The starting design was a 66-residue minibinder with three helices, set against a largely helical surface of guanosine-3',5'-bis(diphosphate) 3'-pyrophosphohydrolase from Youngiibacter. All structures and binding outcomes here were computed, not measured.

Target sequence, possibly a single domain of the enzyme: MIVEIGKLRTLPELERAITLAAICHVGQVDLMGTPYILHPLRVMGGVATYDEKVAAALHDLVEDTDITLQDLKDLGFKEEIVSAVDALTKRDEEKYMDYVKRATEDPIAIRVKLSDLIDNLGKTEELPDDEVKDKRRKKYTKALKFVEDAISRSGK

Starting binder: REELVPREDYEEYLEEFREVLEELIKKKNLSEEGRKFFIKAFEKIAKNFSPEDLEEFKELLQNAFR

Predicted structure:
């Protein structure tokens, strides 16, 4: 699937991001078995600016695929986008709420994270297992409140 | 999920999807190479989607490029 990666550079940045994300998430599914690519596309619908939409499309690539931050640079994504995706990528030894806090410190990532949490909460309510649902709901609700509070404090 | 859609009808879903893709890029300033790559990539990706997921994919792409 990556054989034609050089052709991605022929696309404008948003189209490049959407195409790359769709290719890299091929075969990945969410907990309901739905194609994973639909999640980043819904997150894109929840943000306002061009740069926020680009970052939203890419936001899970480094975390959930073999794509690296350097690959994004090599594909021509501008530094603000790469920095936002970095802020949206949880690190191995990072506590979840420390990661959420870090995401709120980037002006693009904070908006993407808000939309991401809203989508995750919505999808959580579709899950059949009550224990999994309750655990995910508590996690995402706490994170959502934190992000909303951070937006309010910064005037962003 | 039940996959009861006849293969003929599914091919119609894929054909409609291609038409949406063509329309999405019609006004874009893409090279011929970029256009061909875009269409092929998304058609290949969509081949394994259920009809319901394909409809959502189509709608989300239309919104993303609006």
């Amino acid at each position: 699937m990556i054989v034609e990666i050089g052709k991605l550079r022929t696309l404008p940045e948003l189209e490049r991001a959407i195409t790359l994300a769709a290719i890299c998430h091929v075969g990945q599914v969410d907990l309901m078995g739905t194609p994973y690519i639909l999640h980043p596309l819904r997150v894109m619908g929840g943000v306002a600016t061009y740069d926020e939409k680009v970052a939203a499309a890419l936001h899970d690539l480094v975390e959930d695929t073999d794509i690296t931050l350097q690959d994004l640079k090599d594909l021509g994504f501008k530094e603000e986008i790469v920095s936002a995706v970095d802020a949206l990528t949880k690190r191995d030894e990072e506590k979840y709420m420390d990661y959420v806090k870090r995401a709120t410190e980037d002006p693009i990532a904070i908006r993407v994270k808000l939309s991401d949490l809203i989508d995750n909460l919505g999808k959580t309510e579709e899950l059949p297992d009550d224990e999994v649902k309750d655990k995910r709901r508590k996690k995402y609700t706490k994170a959502l409140k934190f992000v909303e509070d951070a937006i309010s404090r910064s005037g962003k | 999920r039940e996959e009861l859609v006849p293969r003929e009808d599914y091919e119609e879903y894929l054909e409609e999807f291609r038409e949406v893709l063509e329309e999405l890029i019609k006004k874009k300033n893409l090279s011929e190479e970029g256009r061909k790559f875009f269409i092929k990539a998304f058609e290949k990706i969509a081949k394994n989607f259920s009809p319901e997921d394909l409809e959502e994919f189509k709608e989300l792409l239309q919104n993303a490029f609006r």

In the loop after the binder's first helix, Lys28 formed a salt bridge with target Glu15, and Leu30 rested against target Leu11 and Pro12. The second helix laid Phe37, Phe42 and Ile45 along the target between Lys7 and Val26, and Phe49, in the next loop, met target Pro35 and Ile37. The third helix covered a hydrophobic patch around target Leu38 and Leu41 with Phe57, Leu60 and Leu61, while its Glu56 paired with target Arg42. Each variant was built from the best design so far, called the template, and compared with it.

The first edit, L61V, was expected to reduce affinity. Binder Leu61 had leaned on target Leu41, and with valine there the complex could not be modelled reliably. Valine is shorter and less comfortable in a helix, so lost reach or a less stable third helix may have been responsible. Leu61 stayed.

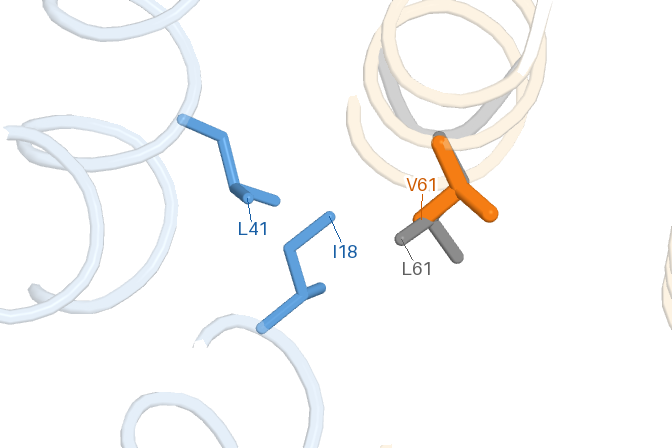
L61V beside target Ile18 and Leu41, with the old side chain in gray, the new one in orange and target residues in blue. These views use one predicted model apiece and draw its polar contacts as dashes; the text follows the consensus of the predictions, so the two can differ.

F65V also lowered the expected affinity and was dropped. Near the end of the third helix, Phe65 had lain against target Glu15 and Ile18, whereas the valine variant had no dependable placement on the target. A small branched side chain probably could not cover the same surface as the ring.

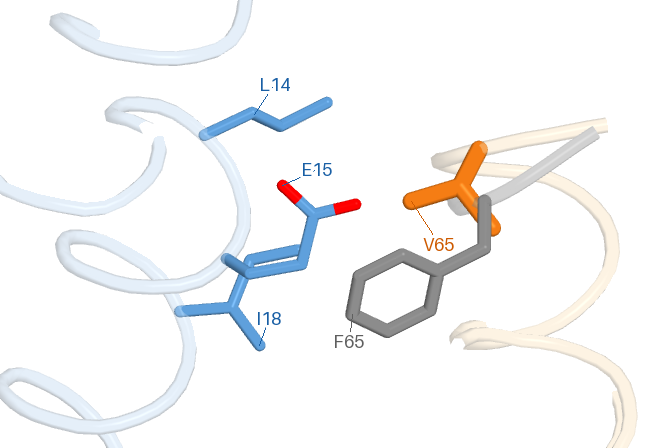
F65V with target Leu14, Glu15 and Ile18.

Together, I25L and I45V were expected to enhance affinity. Position 25, in the binder's first helix, made no consistent target contact with either side chain. In the second helix, Val45 kept the contacts of Ile45 with target Ala22 and Val26 but gave up Ile23. The smaller residue may have fitted more easily, or leucine may have suited the binder's own fold; neither edit was tried alone. Both entered the template.

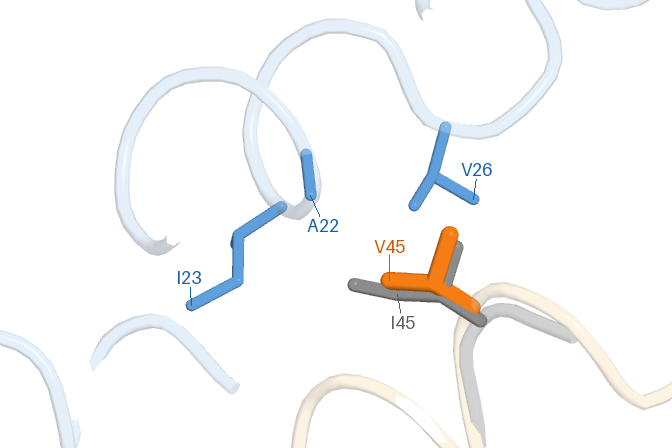
I45V among target Ala22, Ile23 and Val26.

A64V was predicted to enhance affinity further and was carried forward. In the template, Ala64 of the third helix only grazed target Leu14, Ile18, Met44 and Lys53. Valine settled against Met44, suggesting that its extra methyl groups filled space that alanine had left open.

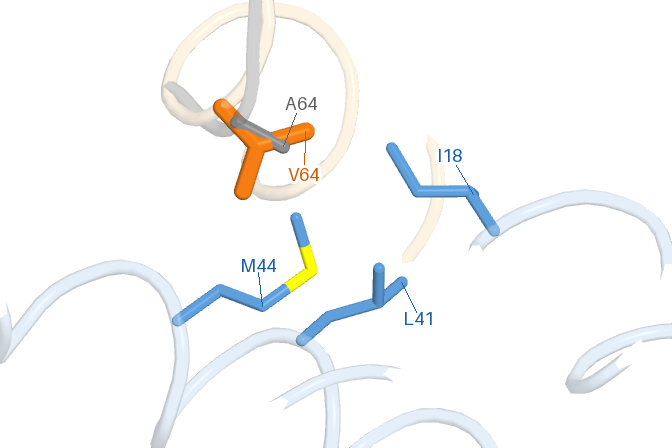
A64V near target Ile18, Leu41 and Met44.

With F65K, a large reduction in affinity was expected. Lysine found no lasting partner where the ring had covered target Glu15 and Ile18, although binder Phe38 now touched Glu15. A positive charge near a glutamate can look attractive, but no steady salt bridge formed. Read alongside F65V, this suggested a need for broad hydrophobic surface, and Phe65 remained.

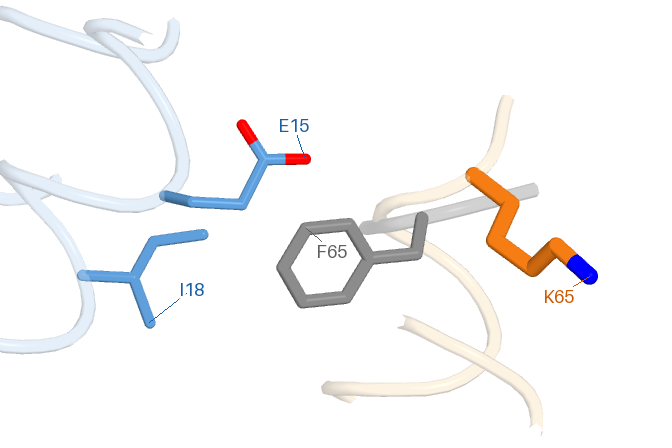
F65K next to target Glu15 and Ile18.

The pair D53I and F57I was expected to reduce affinity sharply and was not kept. Both edits lay in the third helix. Ile53 touched target Pro35 just as Asp53 had, but Ile57 reached only target Leu38, where Phe57 had spanned Ile37, Leu38 and Leu41. Elsewhere, binder Leu30 and Phe38 picked up target Glu15, and binder Phe42 lost target Thr19. The missing ring was a plausible cause, though its effect could not be separated from removal of the aspartate.

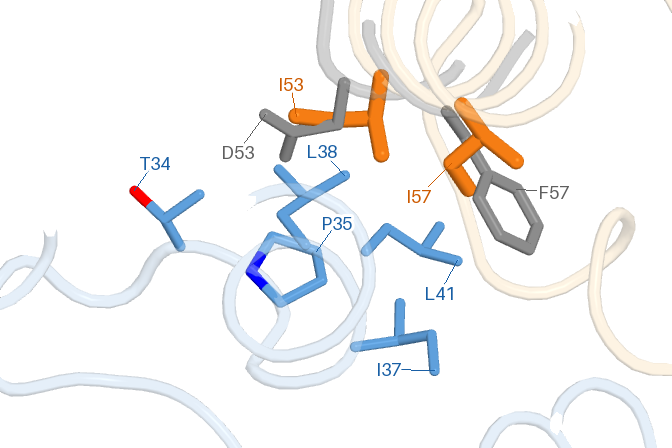
D53I and F57I with target Thr34, Pro35, Ile37, Leu38 and Leu41.

K28R was expected to enhance affinity, and it joined the template. Arginine preserved the loop's salt bridge to target Glu15, and its guanidinium group may have offered the carboxylate better hydrogen-bonding geometry. Surrounding changes may also have mattered: binder Leu30 traded target Leu11 for Glu15, and binder Phe38 gained target Glu15 and Ile18. Binder Phe42 and Glu56 lost touch with target Thr19 and Leu38, respectively.

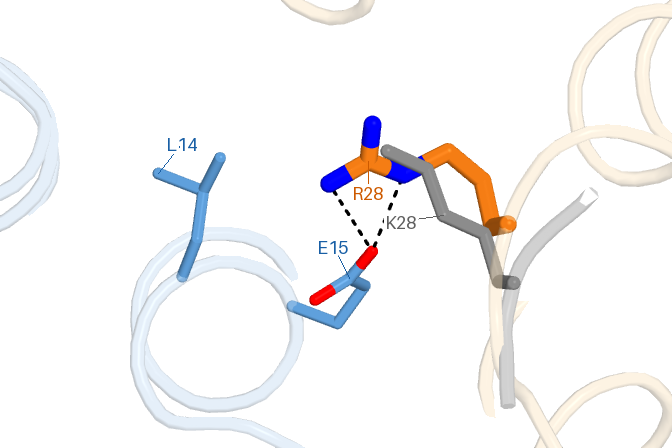
K28R beside target Leu14 and Glu15.

At the same position, R28H greatly reduced the predicted affinity. Histidine still hydrogen-bonded to target Glu15, but the salt bridge was gone. Binder Leu30 replaced Phe37 against target Leu11, and binder Phe42 lost target Ile37. Because histidine is shorter than lysine or arginine and mostly neutral, the series pointed to a preference for a long, positive side chain. Arg28 was retained.

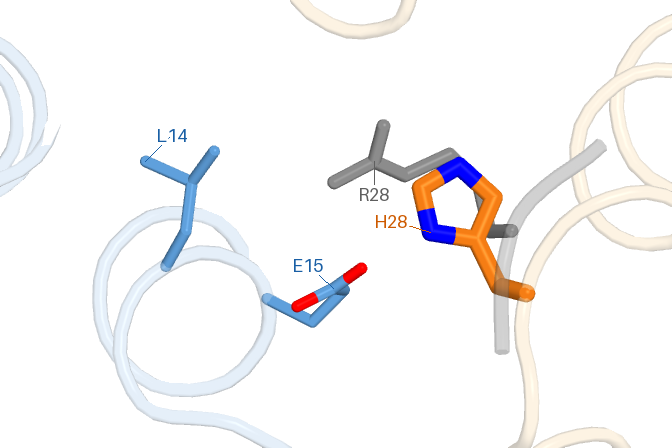
R28H beside target Leu14 and Glu15.

Enhanced affinity was the expectation for F42H, which became part of the template. In the second helix, Phe42 had been touching target Ile18, Ala22 and Ile37; histidine lay against Thr19 instead. Binder Leu30, Glu56 and Phe57 gained target Leu11, Leu38 and Ile37, respectively, while binder Phe38, Val45 and Asp53 lost target Ile18, Ile37 and Leu38. A smaller, more polar ring may have suited the threonine and let its neighbours resettle, but this mixed exchange did not clearly explain the gain.

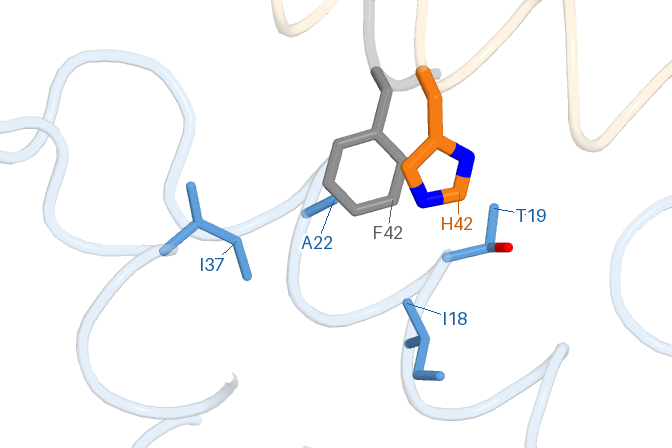
F42H among target Ile18, Thr19, Ala22 and Ile37.

L30Q was expected to reduce affinity. From its loop, Leu30 had contacted target Leu11, Pro12 and Glu15. Glutamine kept Pro12 and hydrogen-bonded to Glu15, but let go of Leu11. Binder Phe38 and His42 gained target Ile18, while binder Ala41 lost target Ile23. A polar group must shed water to form a hydrogen bond, so the new bond may not have repaid the loss of leucine's nonpolar surface. The template kept Leu30.

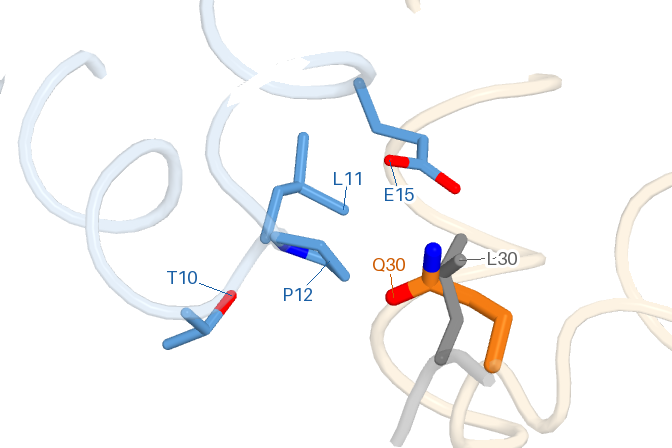
L30Q with target Thr10, Leu11, Pro12 and Glu15.

Combining A41V with E52K left the expected affinity about the same. In the second helix, Val41 added target Thr19 to alanine's contact with Ile23, while position 52 in the third helix had no steady partner with either charge. Binder Lys44 and Val45 reached target Met1, but binder Phe37 lost target Thr19. Gains and losses may have cancelled, and neither edit was adopted.

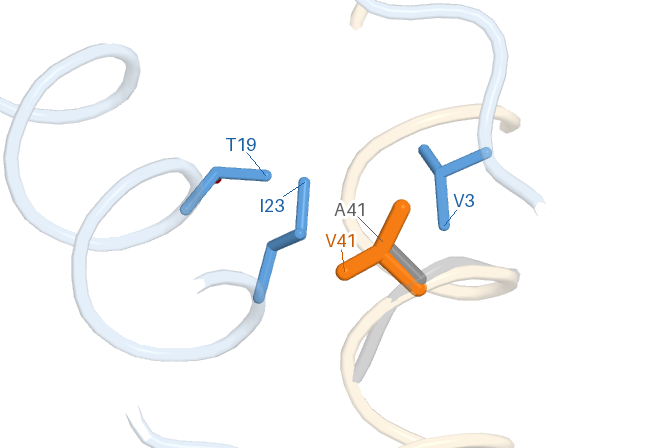
A41V near target Val3, Thr19 and Ile23.

K40E was predicted to be neutral for affinity and was set aside. Neither lysine nor glutamate at this second-helix position engaged the target consistently, which probably explained why reversing the charge mattered so little.

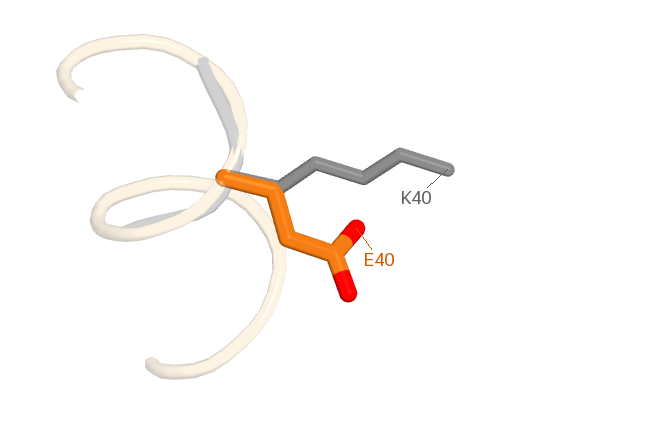
K40E, with no target residue near enough to be drawn.

No appreciable change in affinity was expected from L30V. Valine held on to target Pro12 and Glu15 and lost Leu11. Glutamine had lost Leu11 too and fared worse, so hydrophobic character at binder position 30 seemed more important than that particular contact. Leucine stayed in the template.

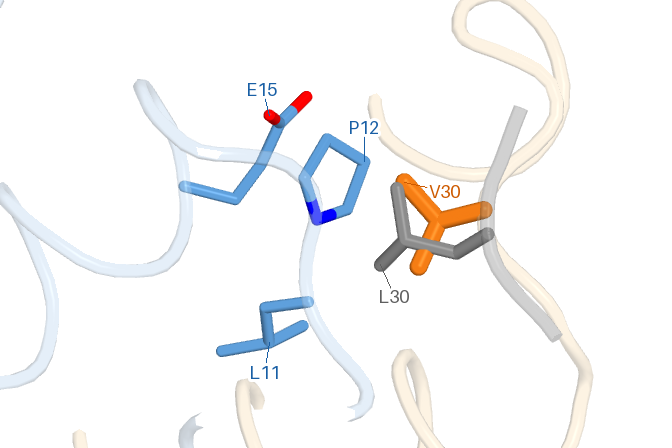
L30V with target Leu11, Pro12 and Glu15.

After K44E, predicted affinity was essentially unchanged. Lys44, in the second helix, had lacked a regular target contact, whereas glutamate lay against target Met1. Chain ends are often mobile, so touching one may have been worth little. The edit was not carried forward.

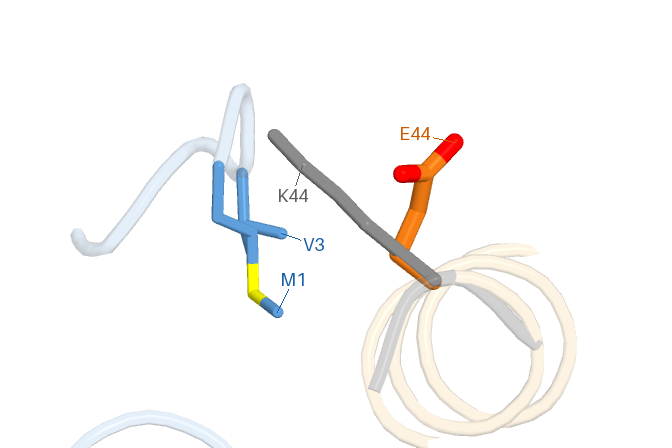
K44E near target Met1 and Val3.

S31G was expected to reduce affinity substantially. Binder Ser31 had only brushed target Thr10, yet with glycine that touch disappeared, the binder shifted on the target, and binder Ala41 lost target Ile23. Such a slight contact could hardly explain so much. More likely, glycine loosened the loop that carried Arg28 and Leu30 and led into the second helix. Serine was kept.

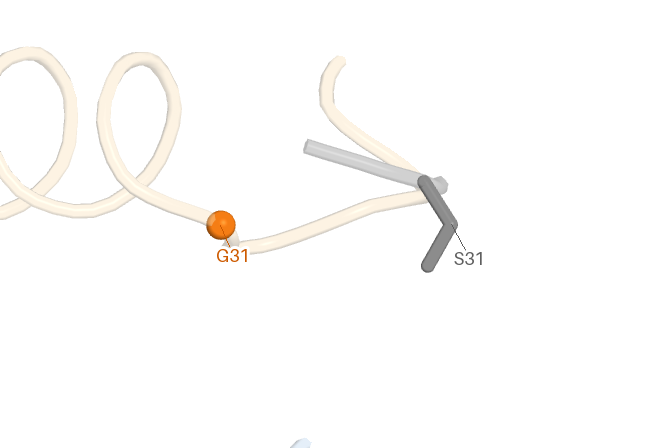
S31G, with the old binder laid onto the new pose and no target residue near enough to be drawn.

V20T made little difference to the expected affinity and was not adopted. Neither side chain at this first-helix position made steady contact with the target, and threonine's similar shape probably made it an easy replacement.

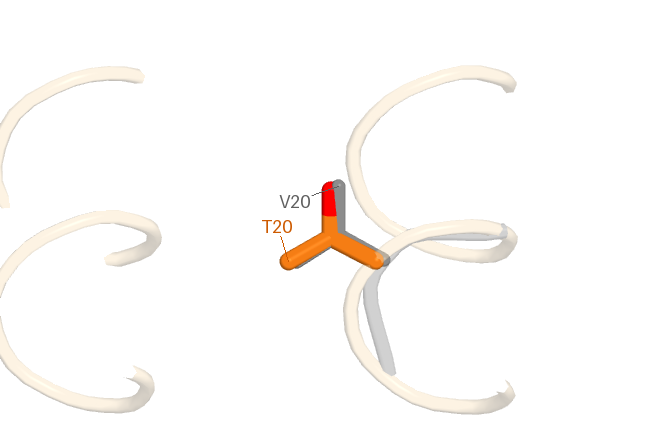
V20T, with no target residue within drawing range.

The best design overall carried I25L, K28R, F42H, I45V and A64V. Its interface was modelled with confidence, and its expected affinity was greatly enhanced over that of the start.

Final binder: REELVPREDYEEYLEEFREVLEELLKKRNLSEEGRKFFIKAHEKVAKNFSPEDLEEFKELLQNVFR

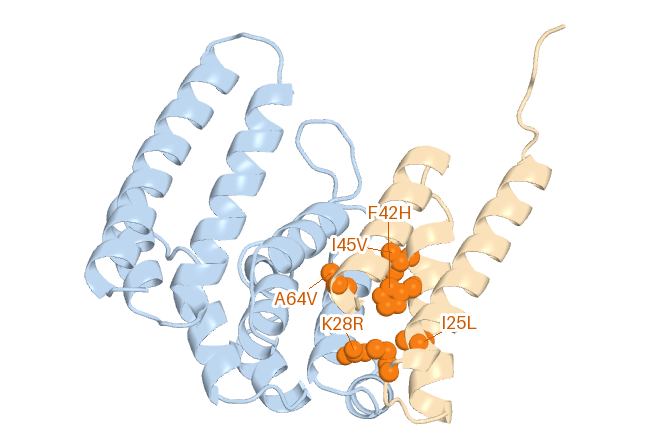
The final complex, with the target in pale blue, the binder in pale orange and side chains that differ from the start as orange spheres.

Against this target, the predictions favored a broad hydrophobic interface supported by salt bridges. In the binder's third helix, that meant Phe57, Leu60 and Leu61 over the patch around target Leu38 and Leu41, Val64 against target Met44, and the large ring of Phe65 over target Glu15 and Ile18. The salt bridges joined binder Glu56 to target Arg42 and binder position 28, preferably arginine, to target Glu15. The predictions also favored leucine or valine at binder position 30, histidine at 42 beside target Thr19, and Val45 in combination with Leu25. Binder Phe37 and Phe49 extended the hydrophobic surface, although, like Glu56 and Leu60, they were never varied.

The binder changes predicted to cost affinity were shortening Leu61, replacing Phe65 with a small or charged residue, placing isoleucine at both 53 and 57, exchanging Arg28 for histidine, making position 30 polar and putting glycine at 31. Charge reversals at binder positions 40 and 44 were tolerated but brought no predicted benefit.